# A helical minibinder on a Gemmatimonadota protein

The surface this binder covers is built from a few strands and the end of a neighbouring helix, with methionines and phenylalanines in the middle and charged loops around the rim. It belongs to a putative nucleic acid-binding protein from Gemmatimonadota, and the sequence shown may be just one domain. The binder has 88 residues and meets it with its third and fourth helices.

Target sequence: MTMIFLDASALAKAYLDEEGTSSVLGVMERRKESLYLSEFVALEVLTSIRIRLRDASAEKYEASVKRFRSDYATRFTLLRGSREISESALELTTRKRSARARSMDVLHVATALRLQRDFESFGGAVVMVTSDRDLAALAEECGLRTFDPSREPLAALPRARRG

Starting binder: NDDDEDEEEAEEILRRLERLVSSPRFQRLANGDDDDDDDDEEFLEEFEEVLNKAFRLIVKLQNNGQAEGFPDFPRLILKYVRAFQLIR

Here is the predicted structure of the unmutated complex.
């Protein structure tokens, strides 16, 4: 049972026309019943849209924001922050001295590890969908699988069973 | 109110899962008799879809502090996960 955890570096591509957009949209459609976000990702995505579209027309910017807000309300299962997740992130950043991941990325990895731990006995397997190499490196060091939609073909993502 | 909606969703998920495991197709697949790949794949896809909905509800209940109001739900879902693993 593949559980898709999207970070902002990957998710923002769905609302911007850039490298990896079609791949992220494909992931979201192929696994539409199994999309998970940290509760903090919305701010990161909206910030990315604002920055990337700062020279675009107001109409284009507002259309992208509207599309994201609609999806955010309906397509994702949110993973709430907790004291346990925060404490896990503190331990991770202390123990992983050579990691280049920034503080929010460490928090995202801690959140995904909690999801993996909670559902591994249910046959759940978390894949972190991210285009941030530093986040992906930390995630893999912690035993999470990763998928980079800007560098990997959609076929490399594990499929649901199909005839 | 939210508790009633979650209880209804949990009951519907369990009804769908029980219907799937009680079906003749489940019994045939559990016995290793796989002679119609297209219909078998649709059945497996439906089963997995309902299990994914169950996982999302477990997360929702945890988020809302309501998990103690549904203490049997994760345990019952584990039963159906094991049934799914048997035929997959």
């Amino acid at each position: 049972m593949t559980m898709i955890f999207l970070d902002a570096s990957a998710l923002a591509k769905a609302y911007l026309d850039e490298e990896g957009t079609s791949s992220v949209l494909g992931v979201m459609e192929r696994r539409k019943e199994s999309l998970y976000l940290s509760e903090f990702v919305a701010l990161e995505v909206l910030t990315s849209i604002r920055i990337r579209l700062r020279d675009a027309s107001a109409e284009k910017y507002e259309a992208s924001v509207k599309r994201f807000r609609s999806d955010y309300a309906t397509r994702f299962t949110l993973l709430r922050g907790s004291r346990e997740i925060s404490e896990s992130a503190l331990e991770l950043t202390t123990r992983k001295r050579s990691a280049r991941a920034r503080s929010m990325d460490v928090l995202h990895v801690a959140t995904a590890l909690r999801l993996q731990r909670d559902f591994e006995s249910f046959g759940g397997a978390v894949v972190m969908v991210t285009s941030d190499r530093d986040l992906a490196a930390l995630a893999e060091e912690c035993g999470l699988r990763t998928f980079d939609p800007s560098r990997e073909p959609l076929a490399a993502l594990p499929r649901a069973r199909r005839g | 109110n939210d508790d009633d909606e979650d209880e209804e969703e949990a009951e519907e998920i369990l009804r769908r899962l029980e219907r799937l495991v009680s079906s003749p197709r489940f019994q045939r697949l559990a016995n290793g008799d796989d002679d119609d790949d297209d219909d078998d794949e649709e059945f497996l896809e439906e089963f997995e879809e309902v299990l994914n909905k169950a996982f999302r509800l477990i997360v929702k209940l945890q988020n809302n502090g309501q998990a103690e109001g549904f203490p049997d739900f994760p345990r019952l879902i584990l039963k159906y996960v094991r049934a799914f693993q048997l035929i997959r």

Each mutant is made from the best design so far and compared with it. The structures and binding outcomes are all computed predictions, with no affinity measurements behind them.

## Helix 3, from the strands to the arginine tail

The first mutant changes V to T at position 59, and predicted binding is weaker. The binder's V59, on helix 3, rests against the target's T77, L79 and F119. Threonine keeps T77 and picks up Y36 but loses the leucine and phenylalanine, while the binder's F84 gains a contact with target M1. Valine and threonine are nearly the same size, so the likely trouble is a hydroxyl replacing a methyl group in greasy surroundings. V59 stays.

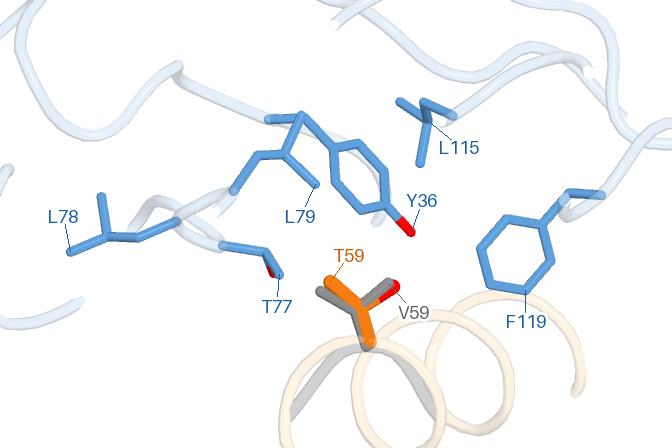
V to T at position 59 near target Y36, T77, L79 and F119, with the old side chain in gray, the new one in orange and target residues in blue. The close-ups each come from a single predicted structure, whose polar contacts are dashed; a bond that most other predictions lack is treated as absent in the text.

Changing L to Y at position 51 is predicted to impair binding. Both side chains lie against the target's M1. Farther along helix 3, R56 trades its side-chain packing against target E33 for a hydrogen bond to that residue's backbone, and E49 moves away from E33. The larger, stiffer ring may nudge the helix without reaching any new partner, though the contacts give no firm explanation. The leucine is kept.

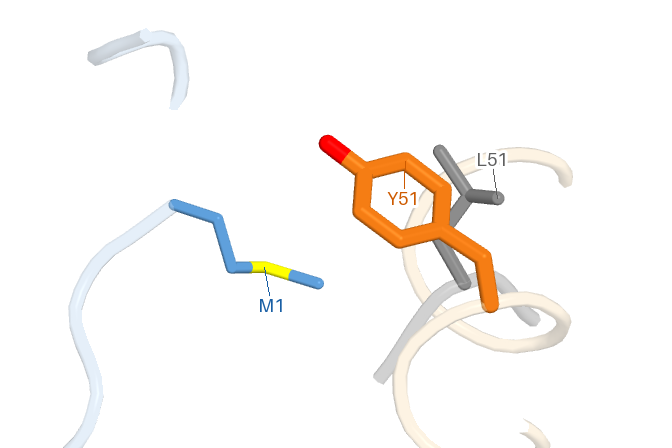
L to Y at position 51, beside target M1.

With E to Q at position 45, the ranking is about the same. The binder's E45 forms a salt bridge with R162 in the target's tail, whereas glutamine finds no lasting partner. The binder's E49 also ceases to sit near the like charge of target E33. Either those effects offset each other or the bridge is worth little, as is common for ion pairs exposed to water. The change is not adopted.

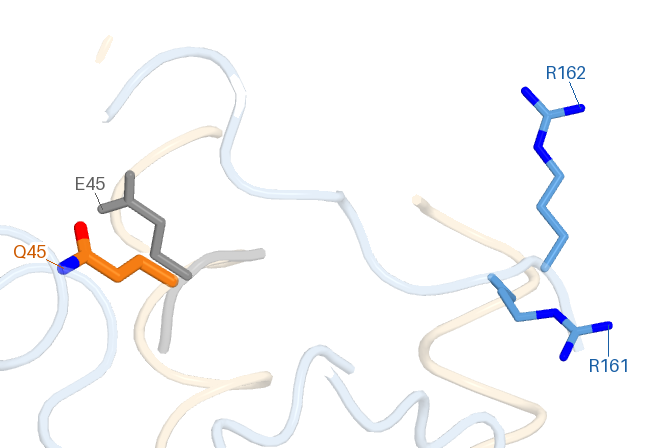
E to Q at position 45, with target R161 and R162.

The modelled interaction gets weaker when E to K at position 41 is paired with I to T at position 58. The binder's E41 lies along target R161 and forms a salt bridge with it, while lysine, now carrying the same charge as the arginine, only grazes it. At 58, threonine still meets target F119 but offers less hydrocarbon than isoleucine. Either change could be responsible, and both are dropped.

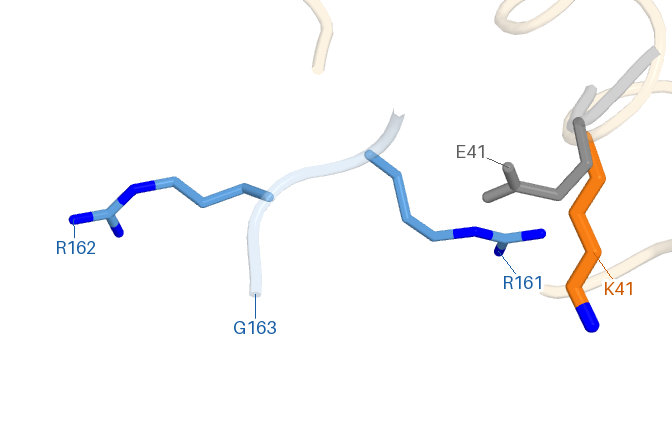
E to K at position 41, with target R161, R162 and G163.

Another pair, D to E at position 38 and E to I at position 41, leaves predicted binding essentially unchanged. Position 38 has no regular contact with the target in either form. Isoleucine at 41 gives up the bridge to target R161 and just brushes R162. That bridge therefore looks dispensable, which suggests the previous mutant suffers from the added positive charge, the threonine at 58, or both. Neither change is kept.

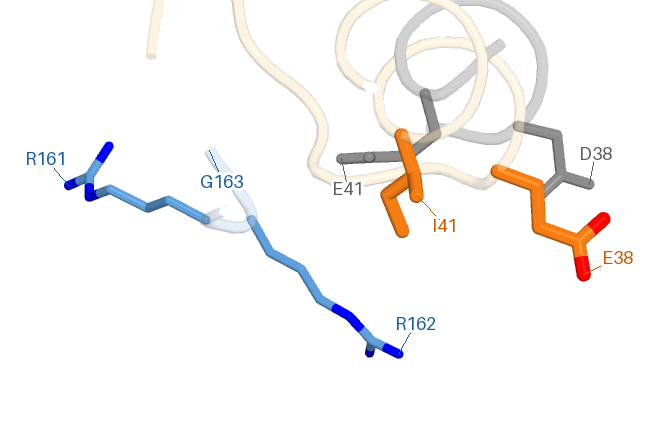
D to E at position 38 and E to I at position 41, with target R161, R162 and G163.

## Helix 3 across the phenylalanines and M1

Q to A at position 62 makes no real difference to the ranking. The binder's glutamine has only a glancing contact with D118 on the target's helix, and alanine has none that persists. This side chain seems to contribute little, and the best design so far is still the starting one.

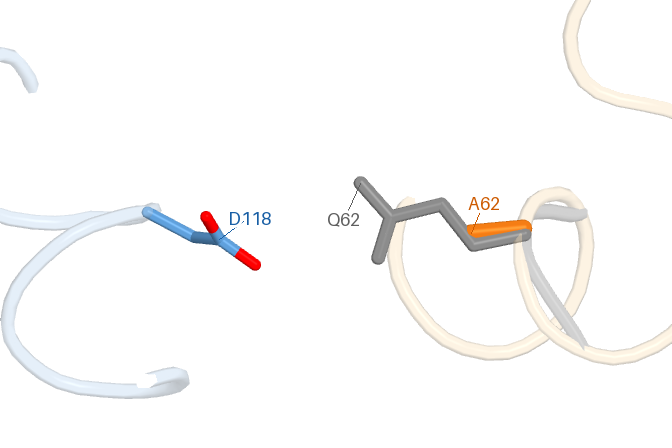
Q to A at position 62, near target D118.

A mutant combining F to R at position 55 with R to E at position 88 ranks lower. The binder's F55 sits in the middle of the hydrophobic patch, among target M1, M3, F119 and F122. Arginine still reaches M1, M3 and F119, but exchanges ring packing with F122 for a hydrogen bond to its backbone. The binder's I58 and P74 now touch F122, and F84 touches M1. Position 88, in the binder's terminal loop, has no stable contact before or after.

Placing a charge among hydrophobic side chains is the likelier cost, although the two changes are not tested separately. Both are discarded.

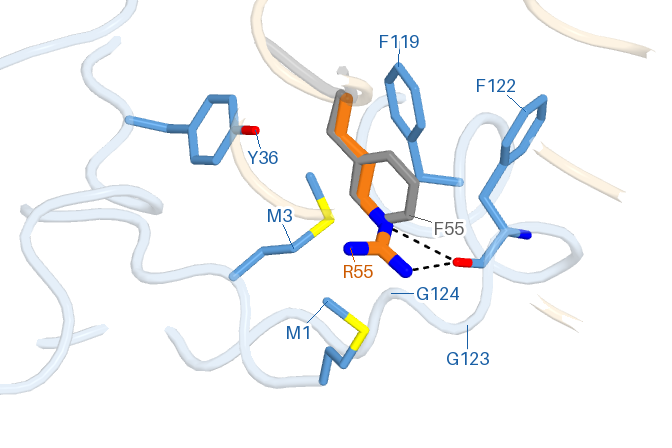
F to R at position 55, among target M1, M3, F119 and F122.

Changing N to L at position 52 is predicted to improve binding. The binder's asparagine lies against target E33, whereas leucine settles against M1 and S34. A plausible reading is that leucine extends the hydrophobic face of helix 3 over the methionine. It also favours helical structure more than asparagine does. This mutant becomes the best design so far, and L52 is carried forward.

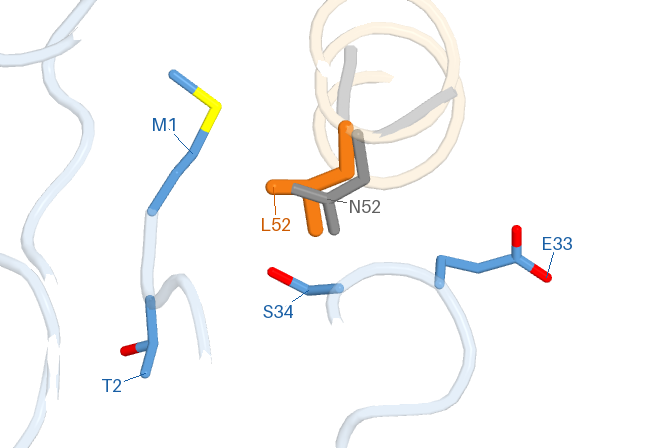
N to L at position 52, with target M1, T2, E33 and S34.

## Helix 4 and the binder's terminal loop

Predicted binding holds about level with L to K at position 78. The binder's L78, on helix 4, leans on target F122. Lysine preserves that contact and adds a hydrogen bond to target S121. Its long hydrocarbon stem can probably stand in for leucine here while the charged tip reaches a polar partner. With no clear gain, L78 remains.

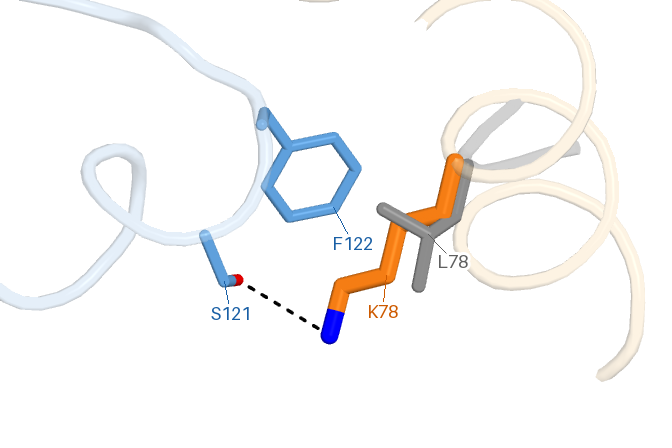
L to K at position 78, beside target S121 and F122.

R to N at position 88 also ranks about the same. In the best design so far, the binder's R88 lies against target R161. Asparagine makes a hydrogen bond to that arginine instead, and the binder's L44 gains a contact with it too. Replacing a meeting of positive charges with a hydrogen bond sounds attractive, but two chain ends may be too mobile for it to matter. The change is left behind.

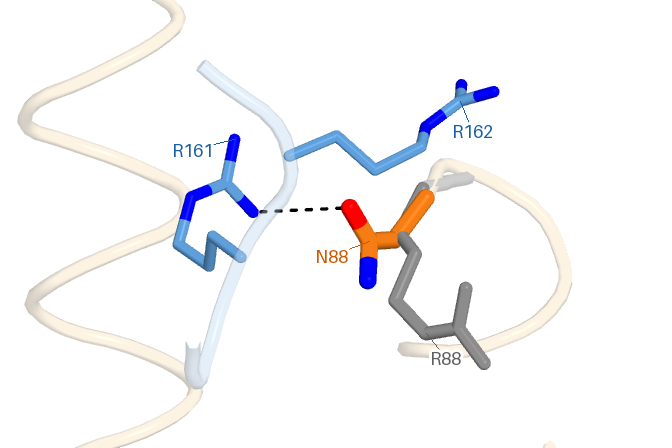
R to N at position 88, with target R161 and R162.

## Along the E33 loop and the strand edge

Making L to P at position 52 together with K to R at position 53 leaves predicted binding much weaker. Proline still touches target M1 but meets E33 in place of S34. The binder's K53 lies against E33, which arginine only skims, and the binder's E48 loses M1. Proline lacks the backbone NH needed for helical hydrogen bonding, so distortion of helix 3 is the natural suspect, though the arginine's share is unknown. L52 and K53 stay.

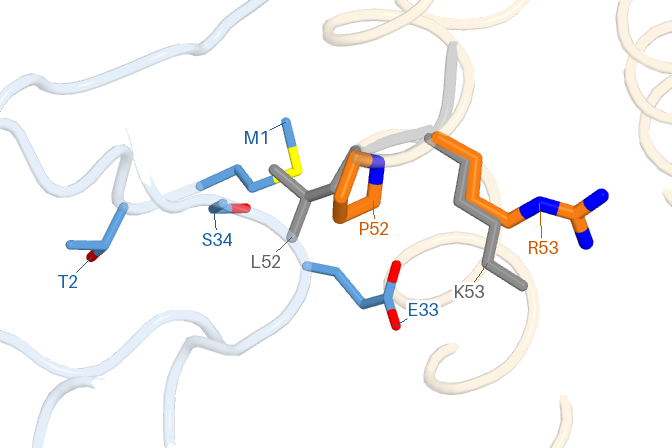
L to P at position 52 and K to R at position 53, with target M1, T2, E33 and S34.

After R to Q at position 56, the modelled interaction is about as strong as before. The binder's R56 lies against target E33 and forms a salt bridge with it. Glutamine stays in contact and hydrogen bonds to the E33 backbone and to target T77, while the binder's L52 also reaches E33. Neutral hydrogen bonds apparently can replace the ion pair, but they bring no advantage, so R56 is retained.

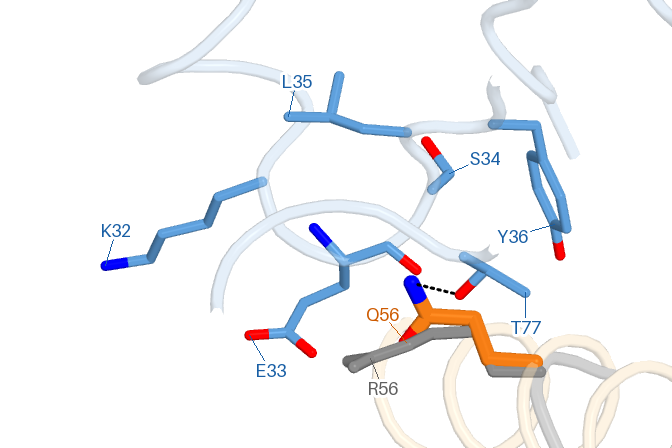
R to Q at position 56, near target E33, S34, Y36 and T77.

The mutant with E to V at position 48 and N to D at position 63 ranks far lower. It yields no reliable bound arrangement, so its contacts cannot be read. Beforehand, the binder's E48 lies against target M1. The binder's N63 hydrogen bonds to the backbone of target L78, rests against R80, and bonds to R80 through its own backbone.

Aspartate lacks the amide NH₂ with which asparagine can donate to a backbone carbonyl, and valine is shorter than glutamate and less suited to a helix. Either or both could explain the loss, and neither is kept.

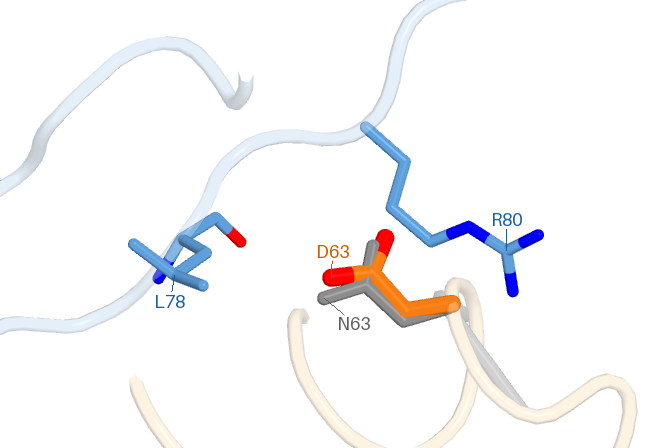
N to D at position 63, with the mutant laid onto the earlier design's pose beside target L78 and R80.

## The terminal loop and helix 4 around F122

R to Y at position 88 has little effect on predicted binding. The binder's contact with target R161 disappears, and the tyrosine finds no consistent replacement. Together with the asparagine result, this suggests that the binder's end residue carries little of the interface. R88 stays.

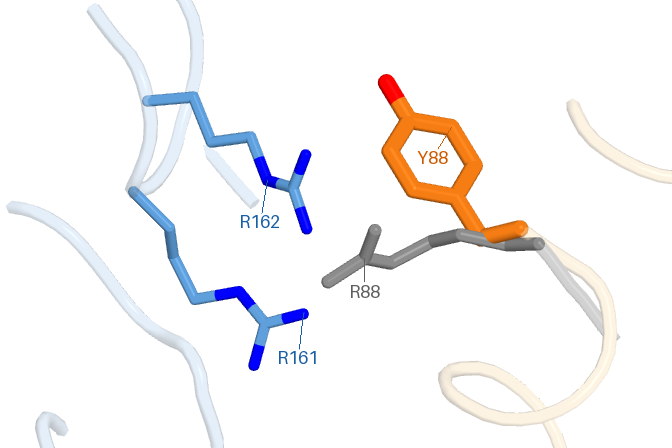
R to Y at position 88, with target R161 and R162.

With F to H at position 70 and V to S at position 81, the modelled interaction gets stronger. Position 70 is in a binder loop and makes no sustained target contact as either residue. On helix 4, V81 touches target M1 and F122. Serine keeps only F122, and the binder's F84 now meets M1.

The smaller side chain may let helix 4 settle differently, or histidine may help through the binder's own fold. The contacts do not decide between them. Both changes join L52 in the best design so far.

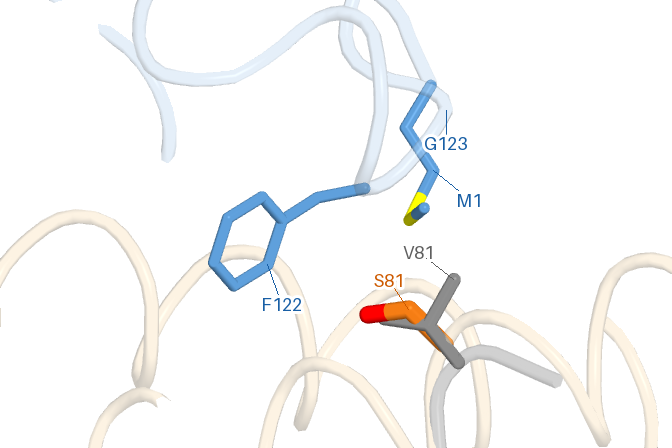
V to S at position 81, with target M1, F122 and G123.

L to K at position 78, now made alongside H70 and S81, is predicted to impair binding severely. This time the binder's lysine loses target F122 and gains no stable partner, and the pose shifts. The binder's E48, E49 and L52 lose target M1, E33 and S34 respectively, while F55 picks up G124, R56 reaches T77 and V59 meets Y36.

The same change is neutral in the earlier design, so its effect depends on the rest of the binder. Perhaps, with valine gone from 81, helix 4 relies more on this leucine to hold F122. L78 is kept.

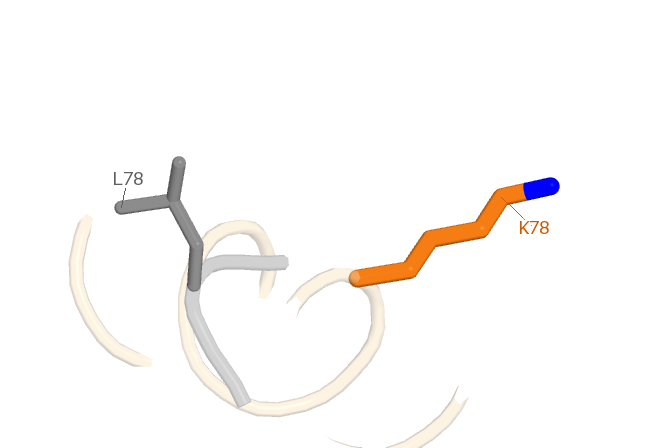
L to K at position 78, with the old binder laid onto the new pose and no target residue close enough to be drawn.

Predicted binding is far weaker with I to F at position 77. The binder's isoleucine touches target F122, and phenylalanine reaches both F119 and F122. Helix 3 is rearranged, however: F55 leaves target M1 and gains Y36 and L115, I58 loses F119, and E49 loses E33. The ring seems to crowd a patch that is already filled, so an added contact at one position can disrupt several others. I77 stays.

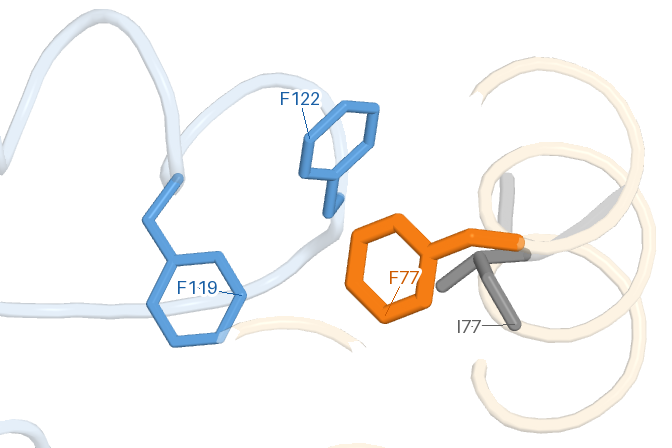
I to F at position 77, against target F119 and F122.

R to H at position 82 leaves the ranking much as it was. The binder's arginine has no dependable contact with the target, and histidine only brushes target S121. This helix 4 position appears to lie at the fringe of the interface, and the change is not adopted.

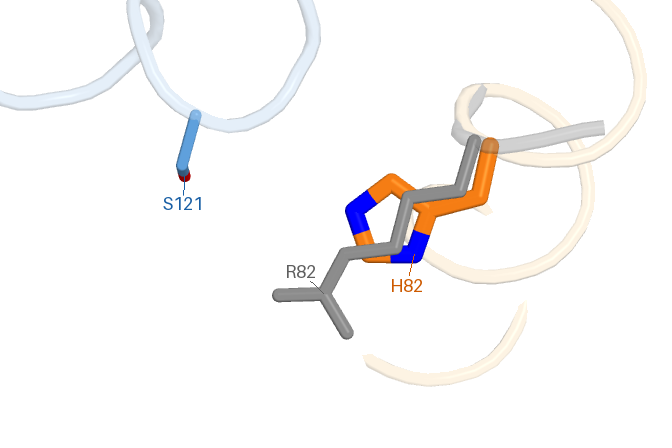
R to H at position 82, near target S121.

## The whole interface

The best design overall carries N to L at position 52, F to H at position 70 and V to S at position 81. It ranks higher than the starting binder, and its interface is predicted with confidence.

Final binder: NDDDEDEEEAEEILRRLERLVSSPRFQRLANGDDDDDDDDEEFLEEFEEVLLKAFRLIVKLQNNGQAEGHPDFPRLILKYSRAFQLIR

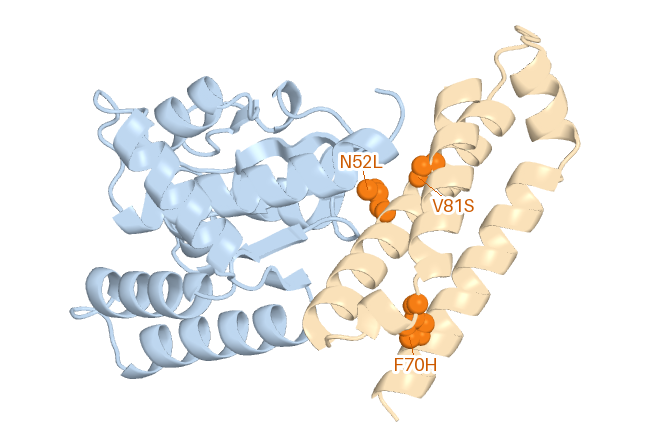
The final complex, with the target in pale blue, the binder in pale orange and side chains that differ from the start as orange spheres.

## What the target wants

The predictions favour a closely fitted hydrophobic face over the target's M1, M3, F119 and F122. On helix 3, that means leucines at 51 and 52 and valine at 59, around F55 and I58, although those two are only changed in pairs. On helix 4, they favour aliphatic I77 and L78 against target F122, with a small serine at 81 when it comes with H70.

At the rim, binder N63 is worth preserving for its hydrogen bonds to the target's strand edge, as is E48, since losing them together is predicted to be very costly. Position 56 accepts arginine or glutamine beside target E33. The salt bridges to the target's tail look optional, and binder positions 62, 82 and 88 appear tolerant.

The predictions argue against larger rings at 51 or 77, a hydroxyl at 59 and, less directly, a charge at 55 or proline within helix 3. They also argue against lysine at 78 once H70 and S81 are present, so a change that looks harmless in one design needs checking again in the next.